# Reshaping a nanobody against RutC, swap by swap

The target is the 3-aminoacrylate deaminase RutC from Methylorubrum extorquens.

Target sequence: MPKTVVIPPGTGKPLAPYVPGTLADGVLYVSGTLPLDAEANVVHEGDAGAQTRHVLETIKGVVEAAGGSMDDVTFNHIFLKDWADYGAINAVYATYFPGEKPARYCIQCGLVKPTALVEIASVAHIGKPA

Starting nanobody, numbered sequentially rather than by an antibody scheme: EVQLVESGGRLVRTGGSLRLSCAASGDTSNIYLLGWFRQAPGKEREVVAEITAKSGSTWHADFVKGRFTISRDNAKNTVYLQMNSLKPEDTAVYYCAAFEILDPFDQEMHWGQGTQVTVSS

In silico complex, binder last:
Amino acid sequence: MPKTVVIPPGTGKPLAPYVPGTLADGVLYVSGTLPLDAEANVVHEGDAGAQTRHVLETIKGVVEAAGGSMDDVTFNHIFLKDWADYGAINAVYATYFPGEKPARYCIQCGLVKPTALVEIASVAHIGKPA
Amino acid sequence: EVQLVESGGRLVRTGGSLRLSCAASGDTSNIYLLGWFRQAPGKEREVVAEITAKSGSTWHADFVKGRFTISRDNAKNTVYLQMNSLKPEDTAVYYCAAFEILDPFDQEMHWGQGTQVTVSS
């Protein structure tokens, strides 16, 4: 089964062996996305809402580069560092999915960047007929 | 209970300007985020702009950046959307929304009833 690598214009270099997204049979897998600038520095330190915005804008860029929209997202894996941030993460998250919600889970765990408060990985189904 | 009432929607010409208002009432002390959304006929509701309740930080969707501006008057407990350089594709019902956080596991999104904006060519 062939896969297509999806790299939005302006994507920074990867920190590890991964690509921003892979598309096969109309299913897009978006890599776990941290709130990083193009230099792989954490942005909006201490602000989980702003970090979530950055993460979801990055995911949106990958989905759009694959020819989809955020309405095509069917599943989100949400990783947060501290439950105190759950409300702020949800507030921003809700603005990206104001209609029908994708499936999701949300767990607390350590992240690979010390000041990252949130990471999200998404699955989208691209190009399905109405 | 938080209540939101939008006003200001009307028919305007392409290139015109309009300001929408959203008056918030009730216990607003736990609102984290306020925003404007829109829904065109046959389309999903989409976020237009948002403002954080405490810091006043703003964000605008790319499709309105440079044309629309969200702002807040804390004394009037009112959020505004200034809409400039209007295009026919901006035609939609515009909704005000507030995200309330009572504790980490008790959250609620509140919606206004919407105000219609129609941009004629």

Every structure and binding outcome here comes from computation rather than experiment.

## 1. Y32E and F99T

Problem: The binder's Tyr32, in CDR1, rests against target Ala88 and Ala91, while Phe99, in CDR3, covers target Asn90, Ala91 and Ala94. What do Y32E and F99T do?

Solution: The modelled interface deteriorates sharply, leaving no reliable binding pose. A carboxylate may suit the alanine patch poorly, though the swaps cannot be judged separately. The starting design remains the parent, the best so far.

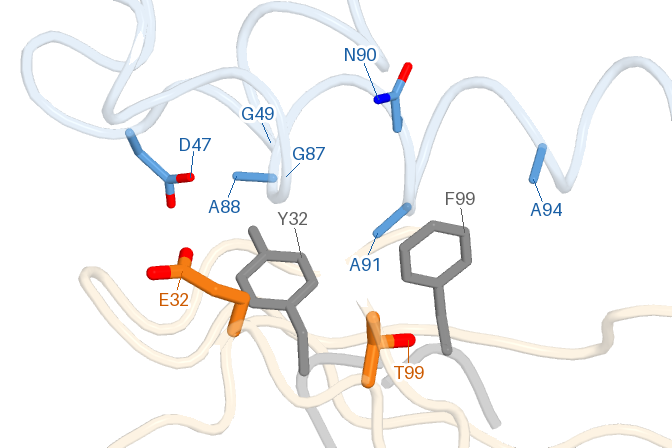
Y32E and F99T near target Ala88, Asn90, Ala91 and Ala94, with old side chains gray, new ones orange and target residues blue. In every panel, a dashed line is a polar contact in that particular model; the description keeps to bonds found in a majority of the models.

## 2. L33I and F105Y

Problem: Binder Leu33 touches target Ala91, and binder Phe105 meets the target's aromatic Trp83 and Tyr86. How do L33I and F105Y fare?

Solution: They are expected to hurt badly, and the nanobody cannot be placed with confidence. Branching nearer the backbone at 33, or an added hydroxyl at 105, could disturb a close fit.

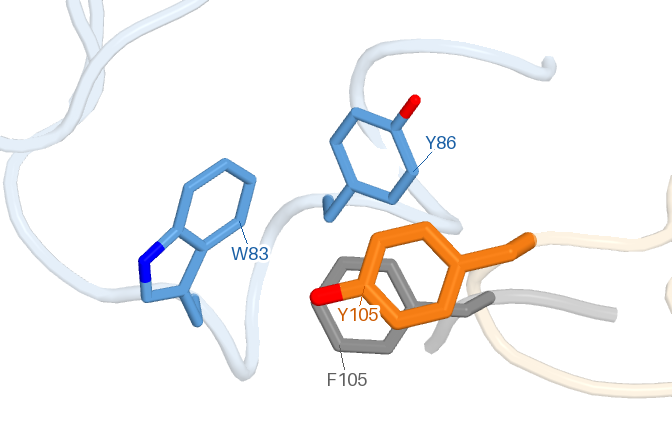
F105Y beside target Trp83 and Tyr86.

## 3. F99S and Q107Y

Problem: Binder Gln107 lies against target Gly87 and hydrogen-bonds to Asn90, which binder Phe99 also touches. What follows from F99S and Q107Y?

Solution: The modelled interface deteriorates greatly, with no dependable pose. Serine offers little packing surface, and tyrosine may be too bulky to replace the glutamine amide.

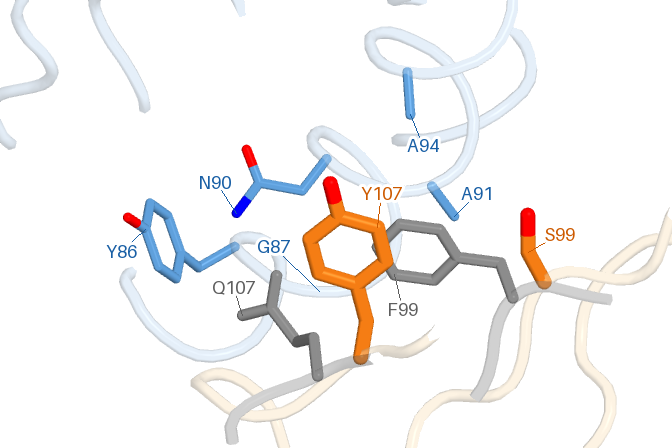
Q107Y and F99S near target Gly87, Asn90, Ala91 and Ala94.

## 4. Y32M and F99G

Problem: The rings of binder Tyr32 and Phe99 both contact target Ala91. What happens with Y32M and F99G?

Solution: This pair is expected to hurt severely. No convincing complex emerges, perhaps because losing both rings leaves too little to cover the target's small helical side chains.

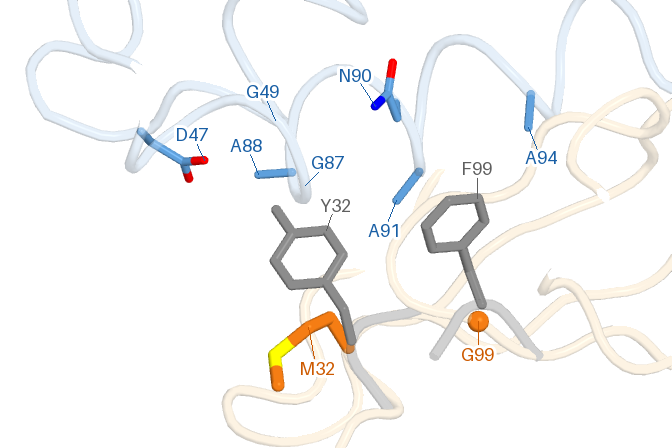
Y32M and F99G, laid onto the parent's pose, near target Ala88, Ala91 and Ala94.

## 5. E50D and F99T

Problem: Binder Glu50, in CDR2, forms a salt bridge with target Arg53 and a hydrogen bond to Thr95. Binder Phe99 spans target Asn90, Ala91 and Ala94. What do E50D and F99T bring?

Solution: The modelled interface improves greatly, and this variant becomes the parent. Asp50 keeps the salt bridge without the Thr95 bond, and Thr99 touches only Ala91. Binder Ile101 gains target Ala88 and Ala91, and binder Pro104 makes a backbone hydrogen bond with target Gly87. Meanwhile, binder Leu33 leaves Ala91 and Gln107 loses its bond to Asn90.

Shorter side chains may let CDR3 settle differently on the helix, though neither swap can take sole credit. Since F99T also appears in variant 1, its effect seems to depend on its partner, or Y32E did the damage there.

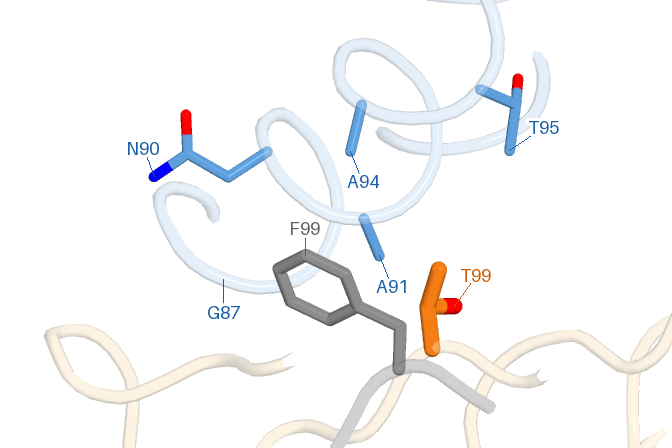
F99T near target Asn90, Ala91 and Ala94.

## 6. T99E and P104V

Problem: Binder Thr99 touches target Ala91, while binder Pro104 leans on target Trp83 and bonds to the Gly87 backbone. What about T99E and P104V?

Solution: The modelled interface deteriorates steeply, and the pose becomes uncertain. Burying a charge against alanine is a plausible cost, and replacing proline may also alter the loop.

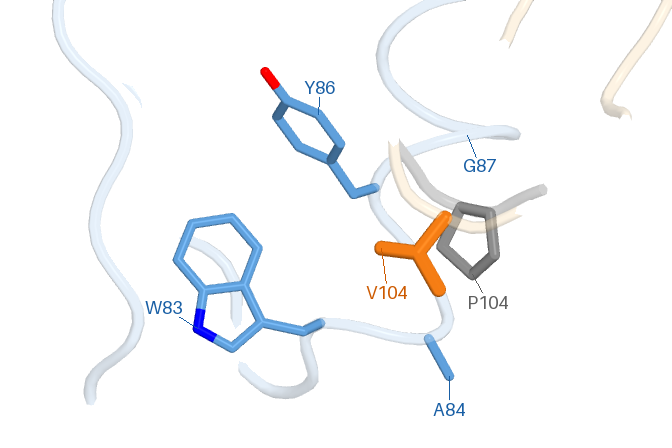
P104V near target Trp83, Tyr86 and Gly87.

## 7. L33F, F105L and Q107H

Problem: In the parent, Leu33 contacts target Val92, Phe105 contacts target Trp83 and Tyr86, and Gln107 contacts target Asn90. How do L33F, F105L and Q107H compare?

Solution: Together they are expected to hurt a great deal. Crowding at 33 or lost aromatic packing at 105 is possible, but there is no trustworthy pose to check.

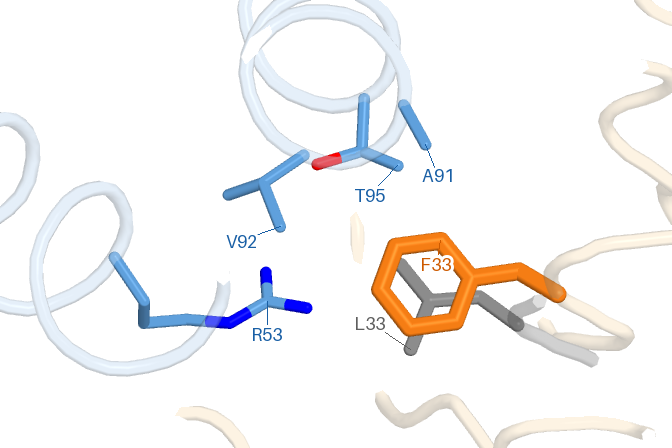
L33F near target Ala91, Val92 and Thr95.

## 8. D50Y and Q107N

Problem: Binder Asp50 pairs with target Arg53, and binder Gln107 sits against target Asn90. Where do D50Y and Q107N lead?

Solution: The modelled interface deteriorates heavily, with no settled placement. Tyrosine cannot supply a salt bridge, and the shorter asparagine may fall short of Asn90.

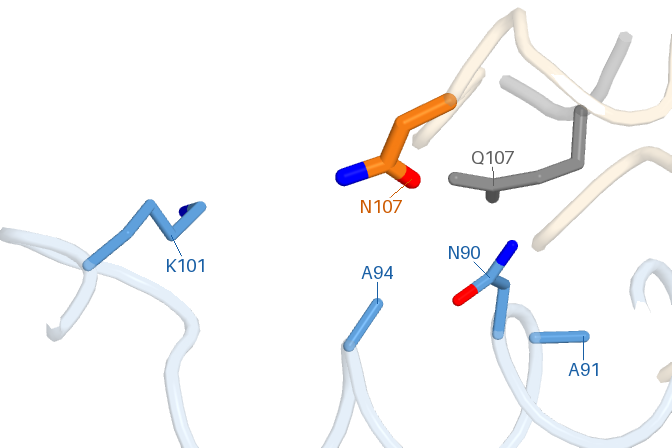
Q107N near target Asn90, Ala91 and Ala94.

## 9. D50T and W59R

Problem: Binder Trp59, in CDR2, lies across target Glu57 and Arg53, the partner of binder Asp50. What is the effect of D50T and W59R?

Solution: These swaps are expected to hurt greatly, and no credible pose remains. Removing a negative charge while adding a positive one probably makes this surface repel Arg53.

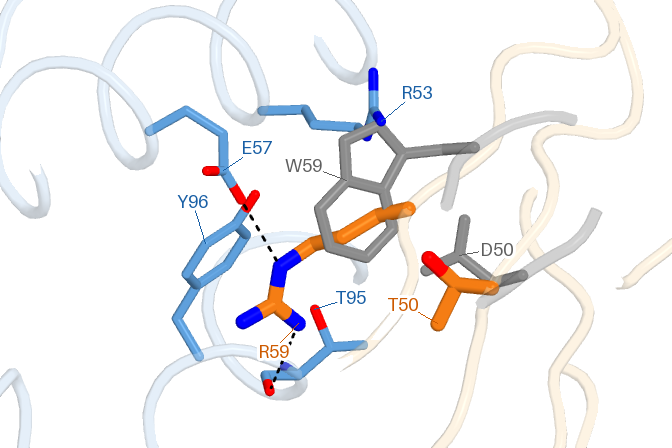
W59R and D50T near target Arg53 and Glu57.

## 10. D50P, W59F and T99Y

Problem: Binder Asp50 and Trp59 both engage target Arg53, with Trp59 also reaching target Glu57. Binder Thr99 touches target Ala91. What comes of D50P, W59F and T99Y?

Solution: The modelled interface deteriorates sharply. Pro50 only grazes target Thr95, Phe59 keeps Arg53 alone, and Tyr99 covers target Asn90, Ala91 and Ala94. The contacts that binder Ile101 and Pro104 gained in variant 5 disappear, while those Leu33 and Gln107 lost return. The missing salt bridge is a likely cost, though it is not isolated.

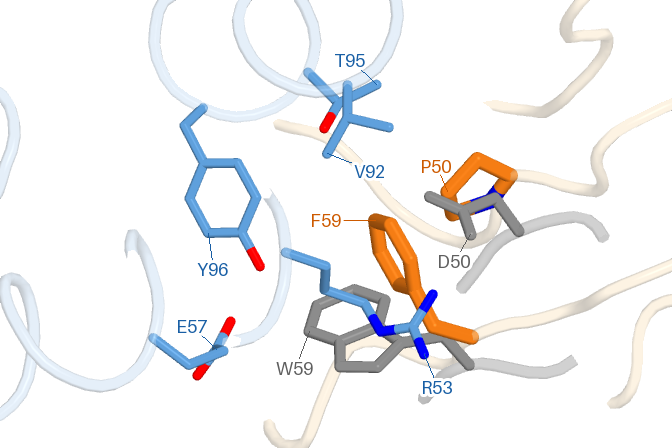
W59F and D50P near target Arg53, Glu57 and Thr95.

## 11. Y32A and D50T

Problem: Binder Tyr32 covers target Ala88 and Ala91, and binder Asp50 offsets the charge of target Arg53. How does a variant with Y32A and D50T do?

Solution: The combination is expected to hurt badly and yields no reliable complex. It probably weakens two separate patches, stripping a ring from one and a charge from the other.

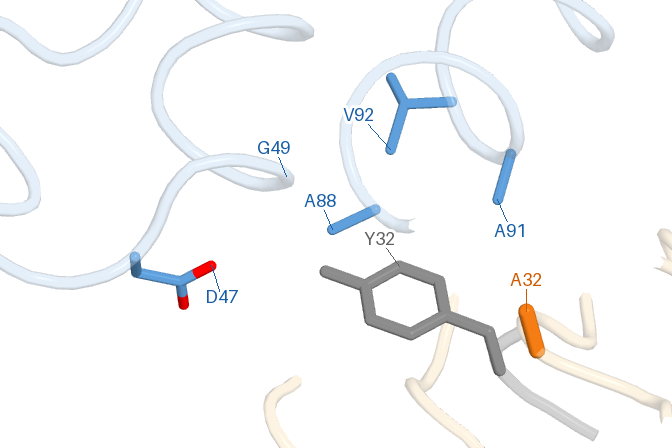
Y32A near target Ala88, Ala91 and Val92.

## 12. Y32F and D50N

Problem: Y32F and D50N roughly preserve the shapes facing those same target alanines and Arg53, minus a hydroxyl and a charge. What is the result?

Solution: The modelled interface deteriorates severely, leaving the pose unresolved. Shape alone seems insufficient: the charge, the hydroxyl or both may matter.

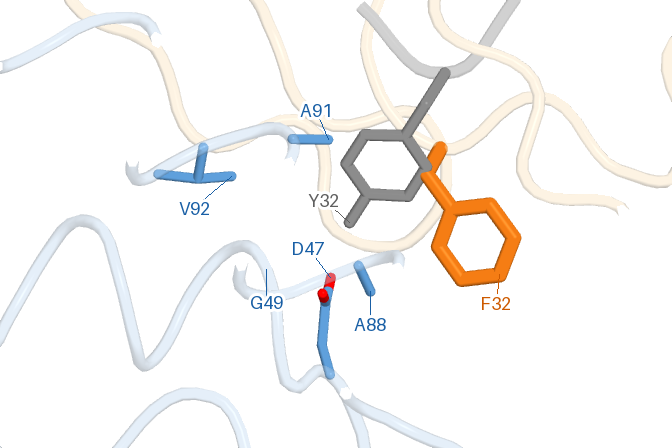
Y32F near target Asp47, Ala88 and Ala91.

## 13. Y32M, I101V and M109S

Problem: Binder Tyr32 and Ile101 share target Ala88 and Ala91, and Ile101 also meets target Gly87. Binder Met109 rests on target Ala94 and Thr95. What do Y32M, I101V and M109S change?

Solution: They are expected to hurt substantially. Met32 merely brushes its alanines, Val101 keeps only Gly87, and Ser109 makes no lasting contact. Binder Phe37 loses target Pro98, binder Glu44 loses target Asp71, and the backbone bond to Gly87 goes. Gains elsewhere, including a hydrogen bond from binder Thr52 to target Asp47, apparently cannot offset the thinner packing.

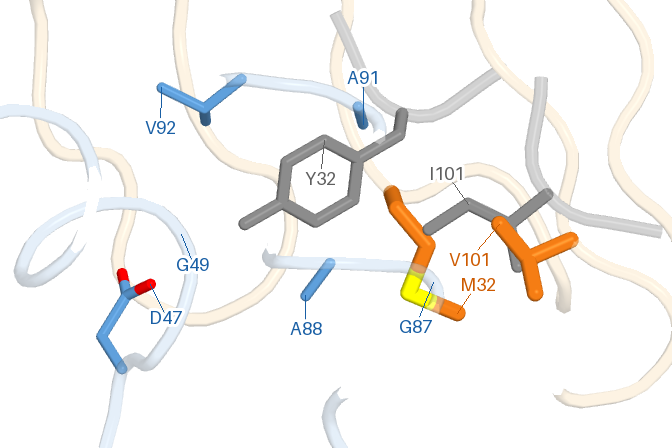
Y32M and I101V near target Gly87, Ala88 and Ala91.

## 14. Y32K, I101V and P104L

Problem: Between them, binder Tyr32, Ile101 and Pro104 contact target Trp83, Gly87, Ala88 and Ala91. How does this stretch respond to Y32K, I101V and P104L?

Solution: The modelled interface deteriorates drastically, with no clear docking position. Lysine's charge and valine's shorter reach may both be poor matches for the alanine patch.

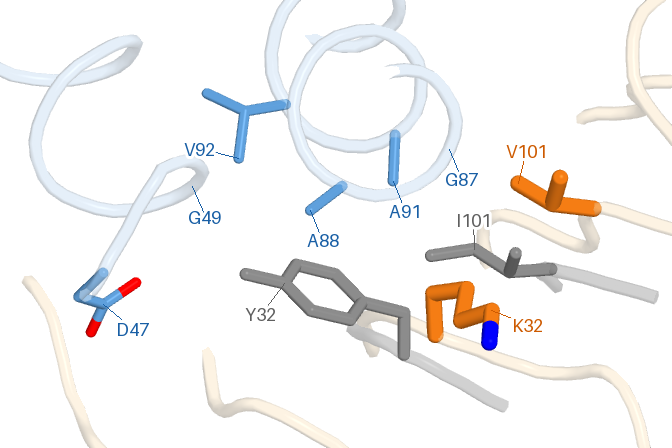
Y32K and I101V near target Gly87, Ala88 and Ala91.

## 15. P104I and Q107T

Problem: Binder Pro104 touches target Trp83 and bonds to Gly87, while binder Gln107 meets target Asn90. What happens with P104I and Q107T?

Solution: The modelled interface improves, making this the new parent. Thr107 contacts target Asn90 and Ala91, whereas Ile104 only skims target Trp83, Tyr86 and Gly87, without the backbone bond. That bond therefore seems dispensable. Threonine's methyl may suit Ala91, but the contacts do not fully explain the gain.

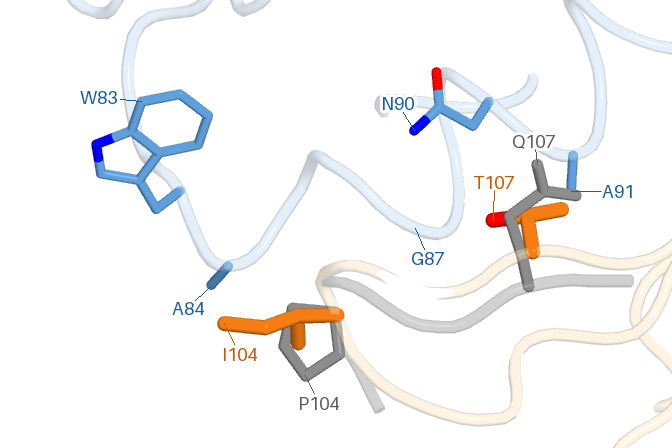
P104I and Q107T near target Trp83, Gly87, Asn90 and Ala91.

## 16. T99Y, D103G and T107Q

Problem: Binder Thr99 and Thr107 both touch target Ala91, with Thr107 also on target Asn90. Binder Asp103 has no stable target contact. What do T99Y, D103G and T107Q do?

Solution: The trio is expected to help and is carried forward. Tyr99 spans target Asn90, Ala91 and Ala94, and Gln107 meets target Gly87 and hydrogen-bonds to Asn90. Binder Leu33 regains Ala91 and Arg45 reaches target Pro98, while binder Ile101 leaves Ala91 and Met109 leaves target Thr95.

The ring may cover the helix more fully, and glycine may ease the loop into place. Tyr99 makes the same contacts in variant 10, suggesting that the CDR2 swaps were the trouble there.

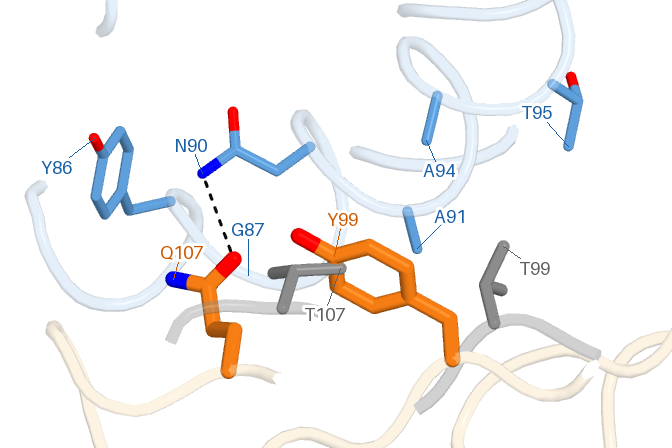
T99Y and T107Q near target Gly87, Asn90, Ala91 and Ala94.

## 17. W59Y and Y99K

Problem: Binder Trp59 now rests on target Arg53, and binder Tyr99 on target Asn90, Ala91 and Ala94. How do W59Y and Y99K fare?

Solution: The modelled interface deteriorates greatly, and no dependable pose is found. Lysine may bury a charge against the alanines, and a smaller ring at 59 may cover Arg53 less well.

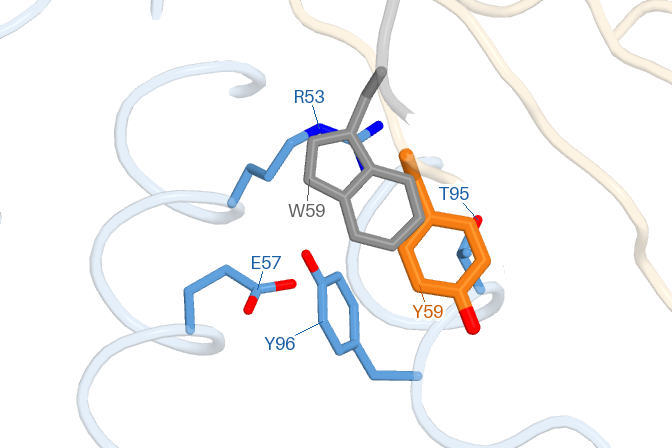
W59Y near target Arg53 and Glu57.

## 18. D50Y and F105R

Problem: Binder Asp50 forms the salt bridge to target Arg53, and binder Phe105 nestles against target Trp83 and Tyr86. What follows from D50Y and F105R?

Solution: The pair is expected to hurt. Tyr50 lies against target Thr95 with no salt bridge, and Arg105 finds no consistent partner. Binder Ile104 shifts from Trp83 to Tyr86, Gln107 moves its packing from target Gly87 to Asn90, and binder Leu33 gains Thr95. These adjustments probably cannot replace an ion pair and an aromatic contact.

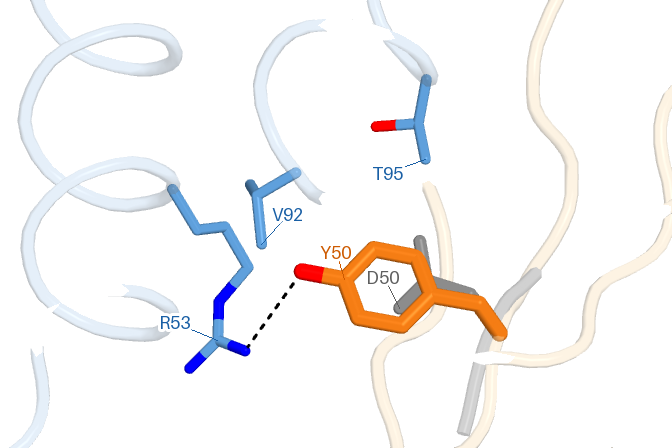
D50Y near target Arg53, Val92 and Thr95.

## What this target wants from a binder

Variant 16 is the best overall, with a modelled interface greatly improved over the start. Its net swaps are E50D, F99Y, D103G and P104I.

Final sequence: EVQLVESGGRLVRTGGSLRLSCAASGDTSNIYLLGWFRQAPGKEREVVADITAKSGSTWHADFVKGRFTISRDNAKNTVYLQMNSLKPEDTAVYYCAAYEILGIFDQEMHWGQGTQVTVSS

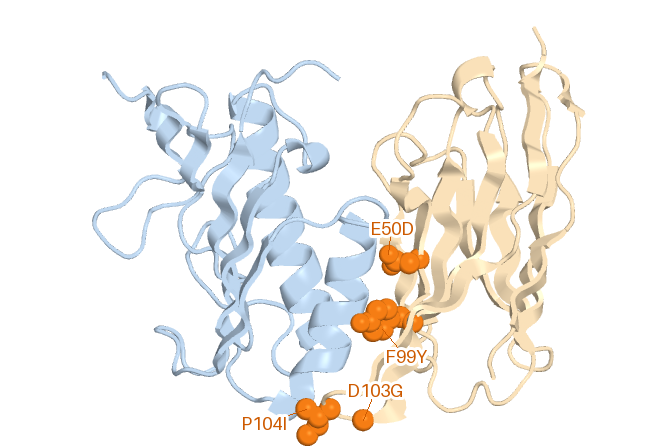
The final complex, with the target pale blue, the binder pale orange and side chains that differ from the start as orange spheres.

The predictions favor uncharged packing over the target helix from Gly87 to Thr95. The binder supplies it through Tyr32, Leu33, Tyr99 and Ile101, with Gln107 hydrogen-bonding to target Asn90. Binder positions 99 and 107 also accept threonine in some combinations, and 104 accepts proline or isoleucine.

Around that helix, they favor an acid at binder position 50, aspartate in the best variants, and tryptophan at 59, both facing target Arg53. They also favor phenylalanine at binder position 105, against target Trp83 and Tyr86. The framework's Phe37, Arg45, Val47 and Trp111 cover target Thr95 and Pro98, though no variant tests them.

The changes to avoid, by these predictions, are removing the binder's charge at 50, adding a charge at 32 or 99, shortening Ile101, and replacing Tyr32, Leu33, Trp59 or Phe105. Every variant combines swaps, so each of these preferences is an inference from the pattern across variants.